Shaping a helical minibinder against bacterial ribonuclease H

The target is a bacterial ribonuclease H: MSQPAGADEPDQKRVELFTDGACSGNPGPGGWGVVLRYGDHERELHGGERATTNNKMELTAVIEGLAALTRPMPHVRVFSDSTYVLKGISEWMKGWKRNGWKTSAKQPVKNAELWQRLDAEVQRHGEVEWNWVKGHSGHPENERADKLACKGRDESRS

The starting binder is a two-helix miniprotein of 64 residues: NIAEILREFLRRLAKRIDDFIDMWEAEASLGPTPEKYARLIREFLEAIADIIRDFIEDLRRALQ

Predicted structure:
């Protein structure tokens, strides 16, 4: 994205995705929420699933947040309170890609399809920066994402 | 109210136990080292302590 000649801003704005998942039970009704910020623009996204898990909803929130970016972006900052998602990105996915997404017993790794969707979305963009946030720590955007996830969960009950 | 604080505490505990199990399974799928399991256990215990601390603080505020 270009700027007018002589502009005093950086070449491009960053996309920020604040994500959260929620679920009552394992399995049980769950939801996911995203606050998408790009410059002065914001969007809120949410969804739900009647029988899911919290970790599936945490993954889905990130996947749907990235998917909502209709074109490839040079810089995306993702904020999540999910240690499961962040460890997958930083510690597990390299090995899973190398071994074909299988355990030593040749069974698919848990949530393999969601992890594969996440990988595909990440590869669509230039740089994806991963930021862990502590849950219940007063980050306003993550609190908004939590409320959206709970809304999706509650909607999926009925 | 007090009942809601207790329900939230129990919910957070159950969620963190489910997370620990999923993380354990992810590590197991990749041929883990004892050091990686030790770290998961340490992180689990720290998270439980945080949940307990938050619960005690919520109770204290509610009883004021």
């Amino acid at each position: 994205m270009s700027q007018p000649a002589g502009a005093d801003e950086p070449d491009q704005k960053r996309v920020e995705l604040f994500t959260d998942g929620a679920c009552s039970g394992n399995p049980g009704p769950g939801g996911w929420g995203v606050v998408l910020r790009y410059g002065d623009h914001e969007r809120e996204l949410h969804g739900g699933e009647r029988a899911t898990t919290n970790n599936k909803m945490e993954l889905t929130a990130v996947i749907e947040g990235l998917a909502a970016l209709t074109r490839p972006m040079p810089h995306v900052r993702v904020f999540s309170d999910s240690t499961y998602v962040l460890k997958g990105i930083s510690e597990w996915m390299k090995g899973w890609k190398r071994n074909g997404w299988k355990t030593s017993a040749k069974q698919p790794v848990k949530n393999a399809e969601l992890w594969q969707r996440l990988d595909a979305e990440v590869q669509r963009h230039g740089e994806v920066e991963w930021n862990w946030v502590k849950g219940h720590s007063g980050h306003p955007e993550n609190e908004r994402a939590d409320k959206l996830a709970c809304k999706g969960r509650d909607e999926s009950r009925s | 109210n007090i009942a809601e604080i207790l329900r939230e505490f129990l919910r957070r505990l159950a969620k963190r136990i489910d997370d620990f199990i999923d993380m354990w399974e992810a590590e197991a799928s990749l041929g883990p080292t004892p050091e990686k399991y030790a770290r998961l256990i340490r992180e689990f215990l720290e998270a439980i302590a945080d949940i307990i601390r938050d619960f005690i603080e919520d109770l204290r505020r509610a009883l004021q």

The site on the target includes an acidic patch (Asp20, Glu58, Asp81), a polar stretch (Asn26, Thr53, Asn54, Asn55), an aromatic surface (Tyr84, Trp92, Trp96) near Lys87 and Lys110, and a loop bearing His136. The binder lays its first helix along this site, while the second approaches Lys87 and Glu91. All structures and outcomes here come from prediction, and none has been measured. Each trial edits the binder and is compared with the baseline, the best design so far.

What happens with valine in place of Ala26, asparagine in place of Arg39 and alanine in place of Leu40? Predicted affinity falls sharply. Ala26 lay against the target's Trp92 and Trp96, and Arg39 formed a salt bridge with its Glu91. A branched valine might crowd the tryptophans, but the variant cannot be placed reliably, so that is conjecture.

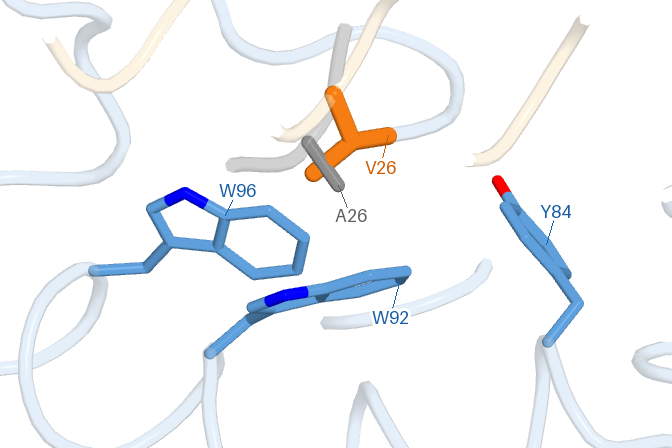
Valine in place of Ala26 by the target's Tyr84, Trp92 and Trp96, with the old side chain gray, the new one orange and target residues blue. Dashes in these pictures mark polar contacts in a single prediction; the description keeps to bonds found in a majority of the models.

How about asparagine in place of Asp19, tyrosine in place of Glu25 and tryptophan in place of Ser29? The variant comes out behind in the prediction. Position 19 shifts its hydrogen bond from the target's Asn55 to Thr83, and Tyr25 gives up a salt bridge with the target's Lys110. Trp29 leans on the target's Trp96, Asn99 and Val109, but the binder's Leu30 loses Gly95 and Trp96, so the added bulk may displace its neighbor.

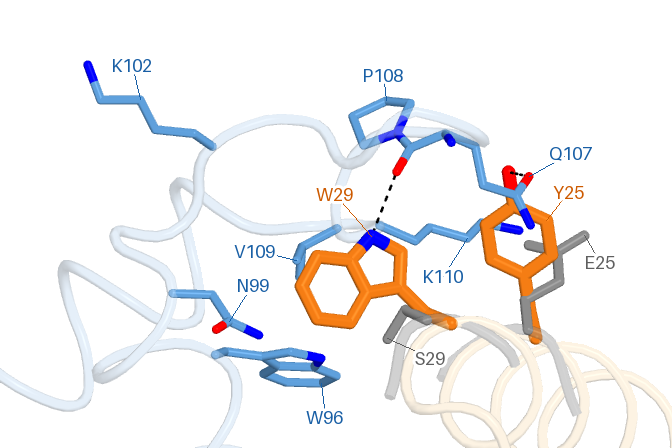
Tryptophan in place of Ser29 and tyrosine in place of Glu25, near the target's Trp96, Asn99, Val109 and Lys110.

What follows from tyrosine in place of Glu8, glutamate in place of Asp18 and alanine in place of Met23? Predicted affinity rises, and all three edits enter the baseline. Tyr8 rests on the target's His136, which glutamate only grazed. Glu18, one carbon longer than aspartate, keeps the hydrogen bond to the target's Asn26 and reaches the backbone of Asn54 and Asn55. Ala23 retains only Trp92 of methionine's target partners, perhaps letting the helix settle closer. The binder's Arg11 and Lys15 also gain salt bridges with the target's Asp146 and Asp20, respectively. No single edit can claim the credit.

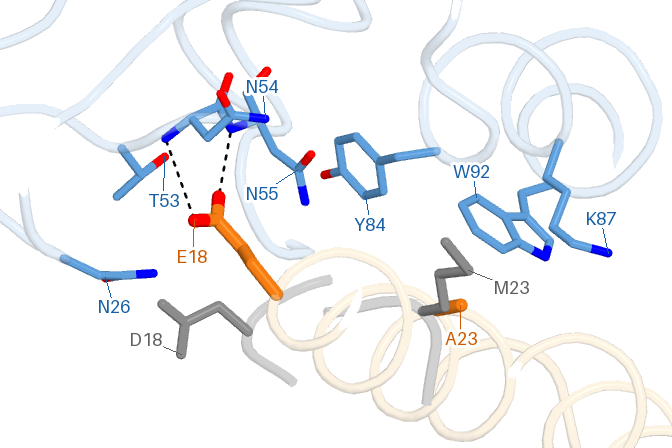
Glutamate in place of Asp18 and alanine in place of Met23, by the target's Asn26, Asn54, Asn55 and Trp92.

Now what of valine in place of Tyr8, glutamate in place of Asp19 and leucine in place of Ala26? These are computed to be strongly unfavorable. Val8 nearly loses the target's His136. Glu19 and Leu26 both reach the target's Tyr84, but the binder's Glu18 lets go of Asn55. The longer side chains may prop the helix out of position despite their new contacts.

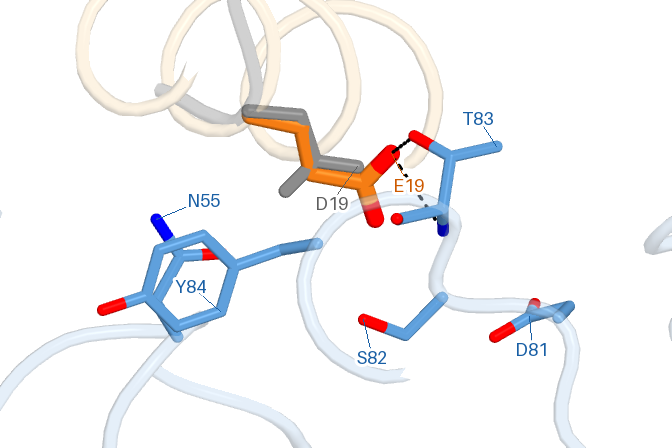
Glutamate in place of Asp19, near the target's Ser82, Thr83 and Tyr84.

How does the design fare with leucine in place of both Lys15 and Arg16, and isoleucine in place of Leu30? It comes out far behind in the prediction. Ile30 keeps leucine's partners, and position 16 has no lasting contact either way. Leu15, however, cannot form lysine's salt bridges with the target's Asp20, Glu58 and Asp81. Leaving that acidic patch without a positive partner is the likeliest cost.

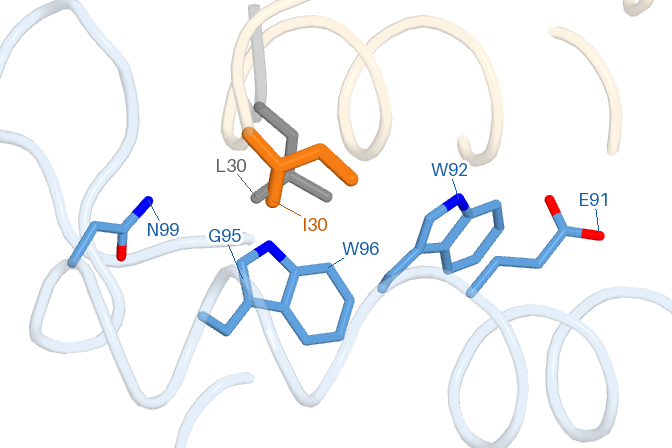
Isoleucine in place of Leu30, beside the target's Trp92, Gly95 and Trp96.

What about glutamate in place of Arg16, valine in place of Ala26 and serine in place of Asp50? The set is predicted to be very damaging, and its position on the target is uncertain. Arg16 and Asp50 had little or no contact to lose. Suspicion falls on Val26, shared with the first trial and now again replacing the alanine by the target's tryptophans, though it is never tested alone.

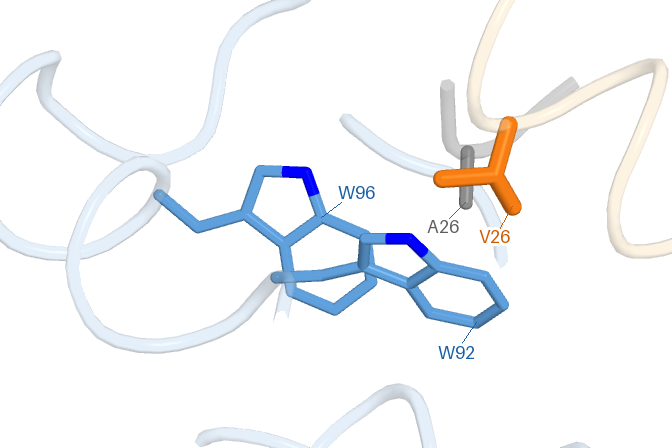
Valine in place of Ala26, with the target's Trp92 and Trp96.

Where do tyrosine in place of Glu18, serine in place of Asp19 and histidine in place of Arg39 lead? Predicted affinity falls. Tyr18 touches the target's Asn26 but lacks glutamate's hydrogen bonds, Ser19 loses those to the target's Asn55 and Thr83, and His39 drops the bridge to its Glu91. The loss of these polar links probably adds up.

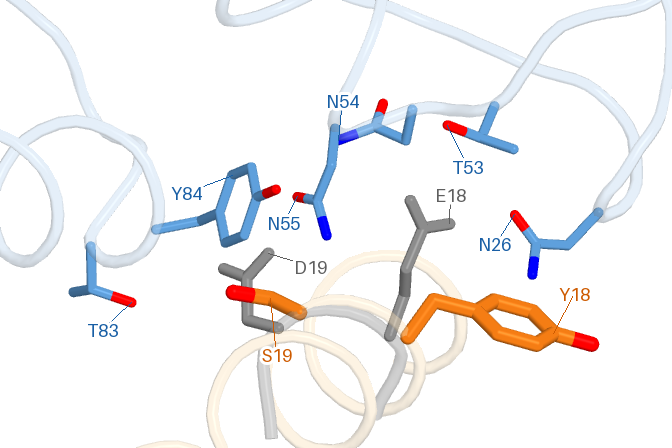
Tyrosine in place of Glu18 and serine in place of Asp19, near the target's Asn26, Asn55 and Thr83.

What is the effect of tyrosine in place of Lys15, valine in place of Asp22 and glutamine in place of Asp50? It is computed to be highly unfavorable. Tyr15 abandons the acidic patch and only brushes the target's Cys23. Val22 still meets the target's Tyr84 but loses aspartate's hydrogen bond to Asn55 and salt bridge with Lys110. Charge pairing at these central positions seems hard to replace.

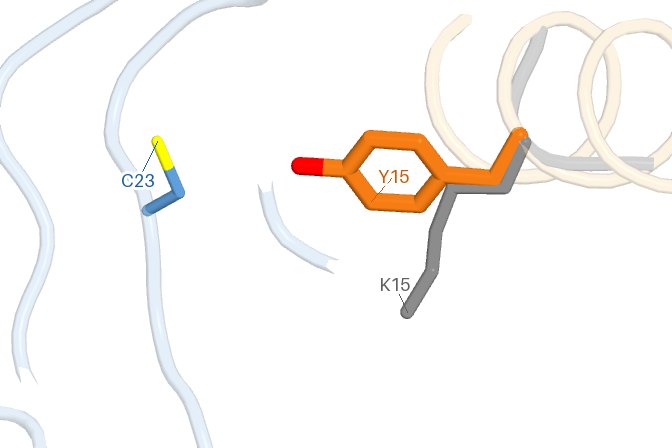
Tyrosine in place of Lys15 near the target's Cys23, with the old binder laid onto the new pose.

And threonine in place of Tyr8, arginine in place of Lys15 and phenylalanine in place of Asp22? Predicted affinity falls steeply. Thr8 leaves the target's His136. Arg15 still pairs with the target's Glu58 and Asp81 but misses Asp20, while Phe22 lies against its Asn55 and Lys110 with no hydrogen bond or salt bridge. Touching the same residues appears insufficient when the chemistry changes.

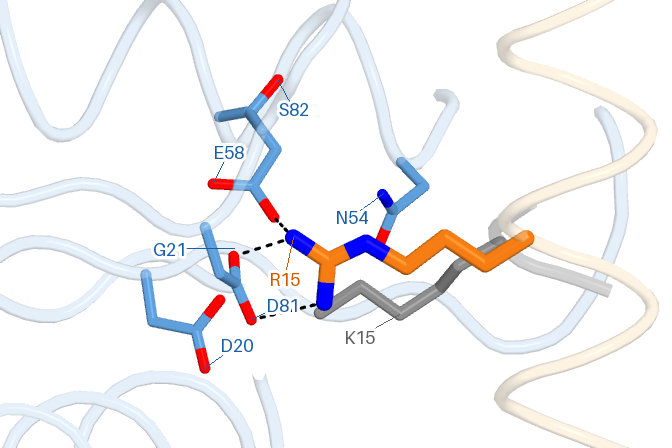
Arginine in place of Lys15, by the target's Asp20, Asn54, Glu58 and Asp81.

What comes of glutamine in place of Tyr8, valine in place of Arg11 and aspartate in place of Glu43? This combination lands behind the baseline in the prediction. Asp43 preserves a salt bridge with the target's Lys87, but Gln8 and Val11 release His136 and Asp146. The binder's Lys15 also loses the target's Asp20 and Glu58, suggesting that these contacts support one another.

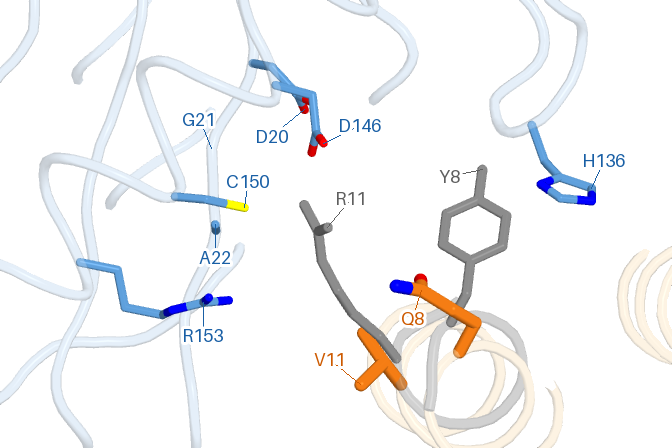
Valine in place of Arg11 and glutamine in place of Tyr8, near the target's His136, Asp146 and Arg153.

How do asparagine in place of Arg11, glutamate in place of Asp22 and methionine in place of Leu30 perform? Together they are predicted to be severely damaging. Asn11 removes the charge that paired with the target's Asp146, and Glu22 lengthens the side chain that met its Asn55 and Lys110. With no trustworthy model of the complex, contacts cannot settle the cause.

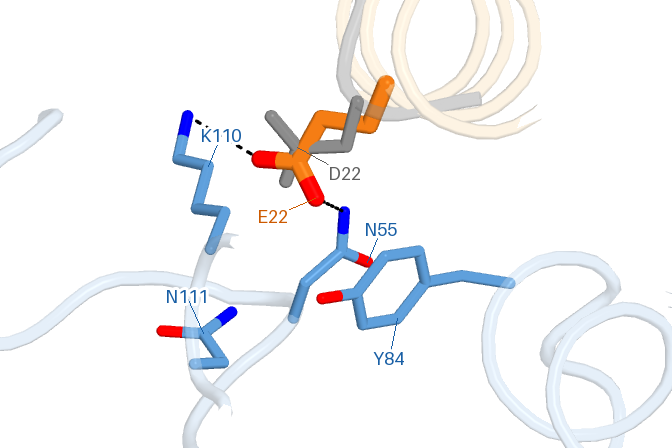
Glutamate in place of Asp22, near the target's Asn55, Tyr84 and Lys110.

What happens with glutamate in place of Arg7, glutamine in place of Asp19 and tyrosine in place of Phe55? The variant comes out ahead in the prediction and becomes the baseline, carrying all three edits. Gln19 gives up the target's Asn55, keeps a hydrogen bond to Thr83 and settles against Tyr84. The binder's Glu18 extends its network to the target's Thr53. A long, neutral amide may suit a spot near the acidic patch. Positions 7 and 55 make no sustained target contact, but could contribute indirectly.

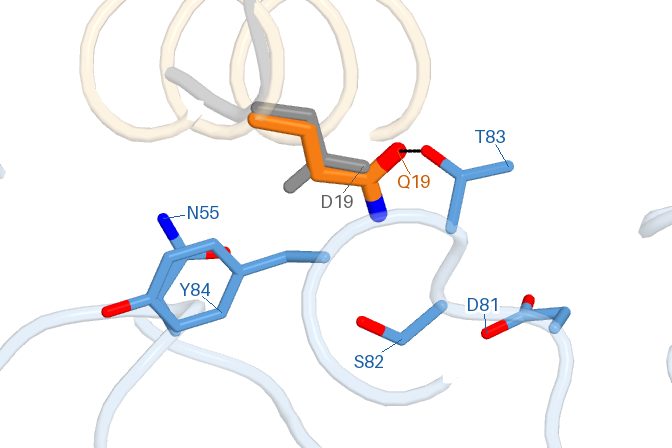
Glutamine in place of Asp19, by the target's Asn55, Thr83 and Tyr84.

What about aspartate in place of Arg11, asparagine in place of Gln19 and glutamine in place of Glu27? Predicted affinity falls a long way. Asp11 reverses the charge that paired with the target's Asp146, Asn19 keeps the target's Thr83 but loses Tyr84, and Gln27 forfeits a hydrogen bond to its Trp92. Removing the binder's negative charge near the target's Glu91 does not appear to compensate.

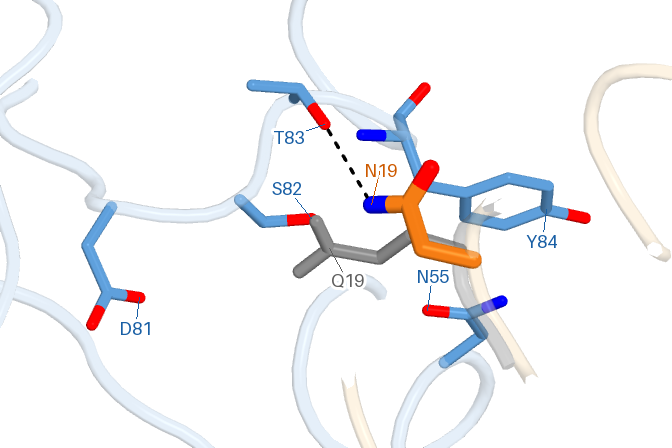
Asparagine in place of Gln19, near the target's Thr83 and Tyr84.

How do asparagine in place of Glu27, serine in place of Leu30 and glutamate in place of Asp50 turn out? They are computed to be unfavorable. Asn27 keeps the hydrogen bond to the target's Trp92, and Glu50 stays against its Lys134. The small, polar Ser30 loses the target's Gly95 and Trp96, so reduced hydrophobic cover is a plausible cause.

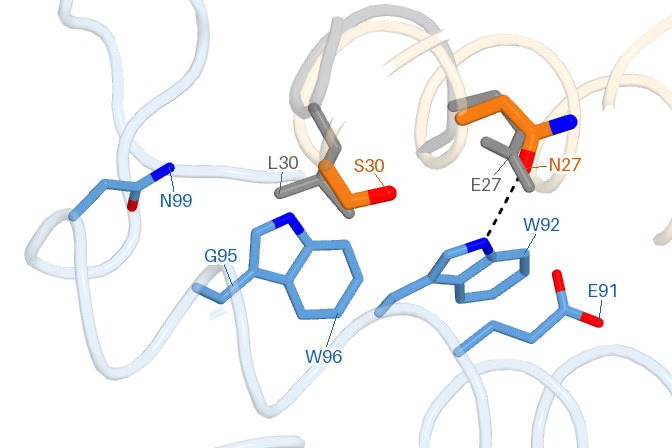
Serine in place of Leu30 and asparagine in place of Glu27, beside the target's Trp92, Gly95 and Trp96.

What of lysine in place of both Arg11 and Arg12, with glutamate in place of Leu30? The design ends up far behind in the prediction. Lys11 preserves the bridge to the target's Asp146, while Lys12 leaves the target's Gly135 and His136 for Asp81. Glu30 trades leucine's nonpolar contacts for a hydrogen bond to the target's Trp96, probably a poor exchange on an aromatic surface.

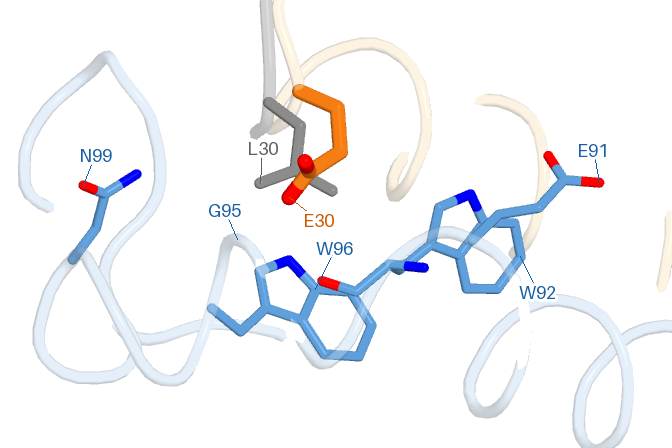
Glutamate in place of Leu30, near the target's Trp92, Gly95 and Trp96.

What results from alanine in place of Glu18, threonine in place of Asp22 and glutamate in place of Ser29? Predicted affinity drops sharply. Ala18 loses the whole hydrogen-bond network in the target's polar stretch, and Thr22 keeps the target's Asn55 but not Lys110. Glu29 finds hydrogen bonds to the target's Ser104, but this peripheral gain seems unable to offset the central losses.

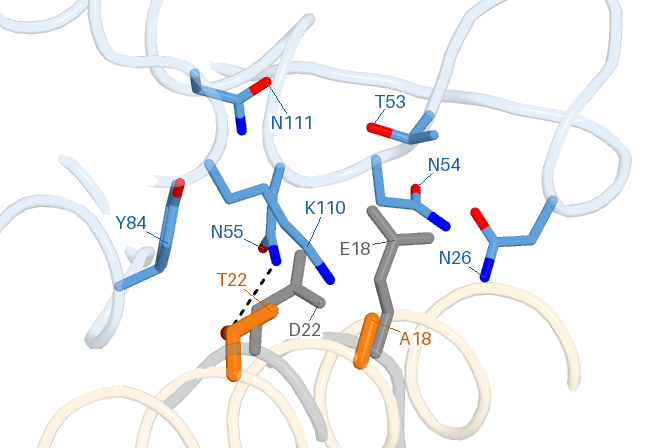
Alanine in place of Glu18 and threonine in place of Asp22, by the target's Asn26, Asn54, Asn55 and Lys110.

On the second helix, what do proline in place of Arg39, valine in place of Leu40 and glycine in place of Glu43 do? They are predicted to be damaging. The salt bridges with the target's Glu91 and Lys87 vanish, and Val40 hardly reaches Lys87. Proline and glycine also tend to destabilize helices, which may add to the cost.

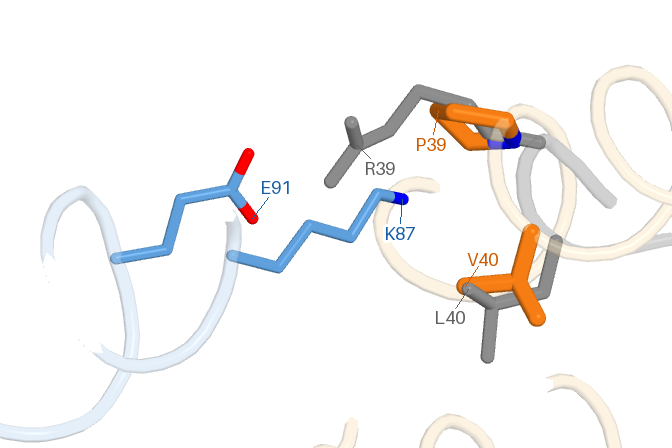
Proline in place of Arg39 and valine in place of Leu40, near the target's Lys87 and Glu91.

What if glutamate goes in place of both Tyr8 and Arg11, and asparagine in place of Glu18? The outcome is computed to be strongly unfavorable. Glu8 hydrogen bonds to the target's His136, and Glu11 pairs with its Arg153 instead of Asp146. The shorter Asn18 keeps the target's Asn26 but loses Thr53 and Asn54, which may outweigh the new pairings.

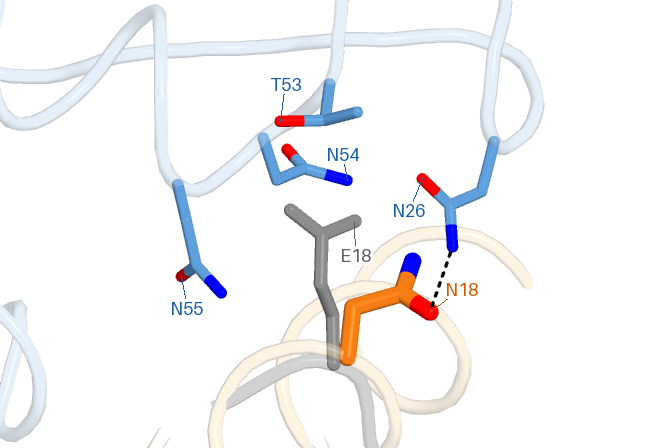
Asparagine in place of Glu18, by the target's Asn26, Thr53, Asn54 and Asn55.

And glutamine in place of Glu18, proline in place of Ala26 and leucine in place of Ser29? The variant falls far behind in the prediction, with no dependable placement to explain why. In general terms, Gln18 lacks the carboxylate that met the target's polar stretch, Pro26 could kink the helix, and Leu29 cannot make serine's hydrogen bond to the target's Trp96.

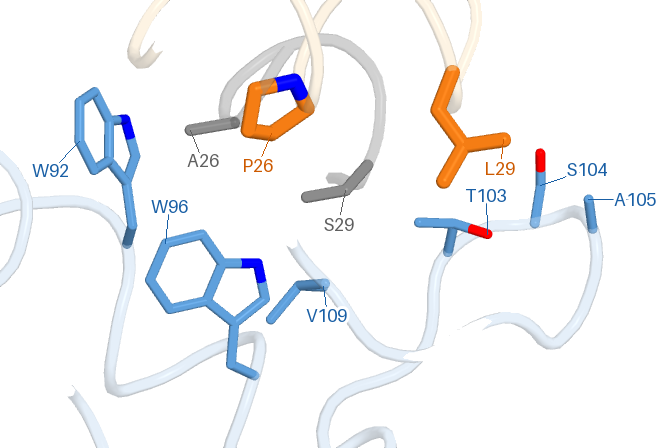
Leucine in place of Ser29 and proline in place of Ala26, laid onto the earlier design's pose near the target's Trp92, Trp96 and Thr103.

The best design combines Glu7, Tyr8, Glu18, Gln19, Ala23 and Tyr55. It comes out far ahead of the start in the prediction, with a confidently modelled interface: NIAEILEYFLRRLAKRIEQFIDAWEAEASLGPTPEKYARLIREFLEAIADIIRDYIEDLRRALQ

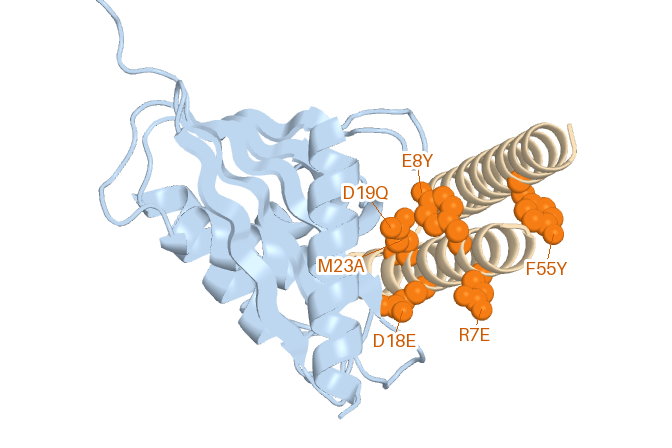
The final complex, with the target pale blue, the binder pale orange and side chains that differ from the start as orange spheres.

So what does this target want? Because edits came in groups, each preference is an inference. The predictions favor a first helix with tyrosine at 8 and arginine at 12 against the target's His136, arginine at 11 for its Asp146, and lysine at 15 for its acidic patch. In the middle, they favor glutamate at 18 for the target's polar stretch, glutamine at 19 for its Thr83 and Tyr84, and aspartate at 22 for its Asn55 and Lys110. Against the target's tryptophans, they favor small residues at 23, 26 and 29, followed by leucine at 30. The binder's Glu25, Arg39 and Glu43 supply supporting salt bridges.

The predictions disfavor enlarging position 26, removing the charges at 11, 15, 18 or 22, making position 30 polar, and putting proline in either helix. Even similar side chains deserve caution, since the modelled fit seems to depend on length and shape as well as charge.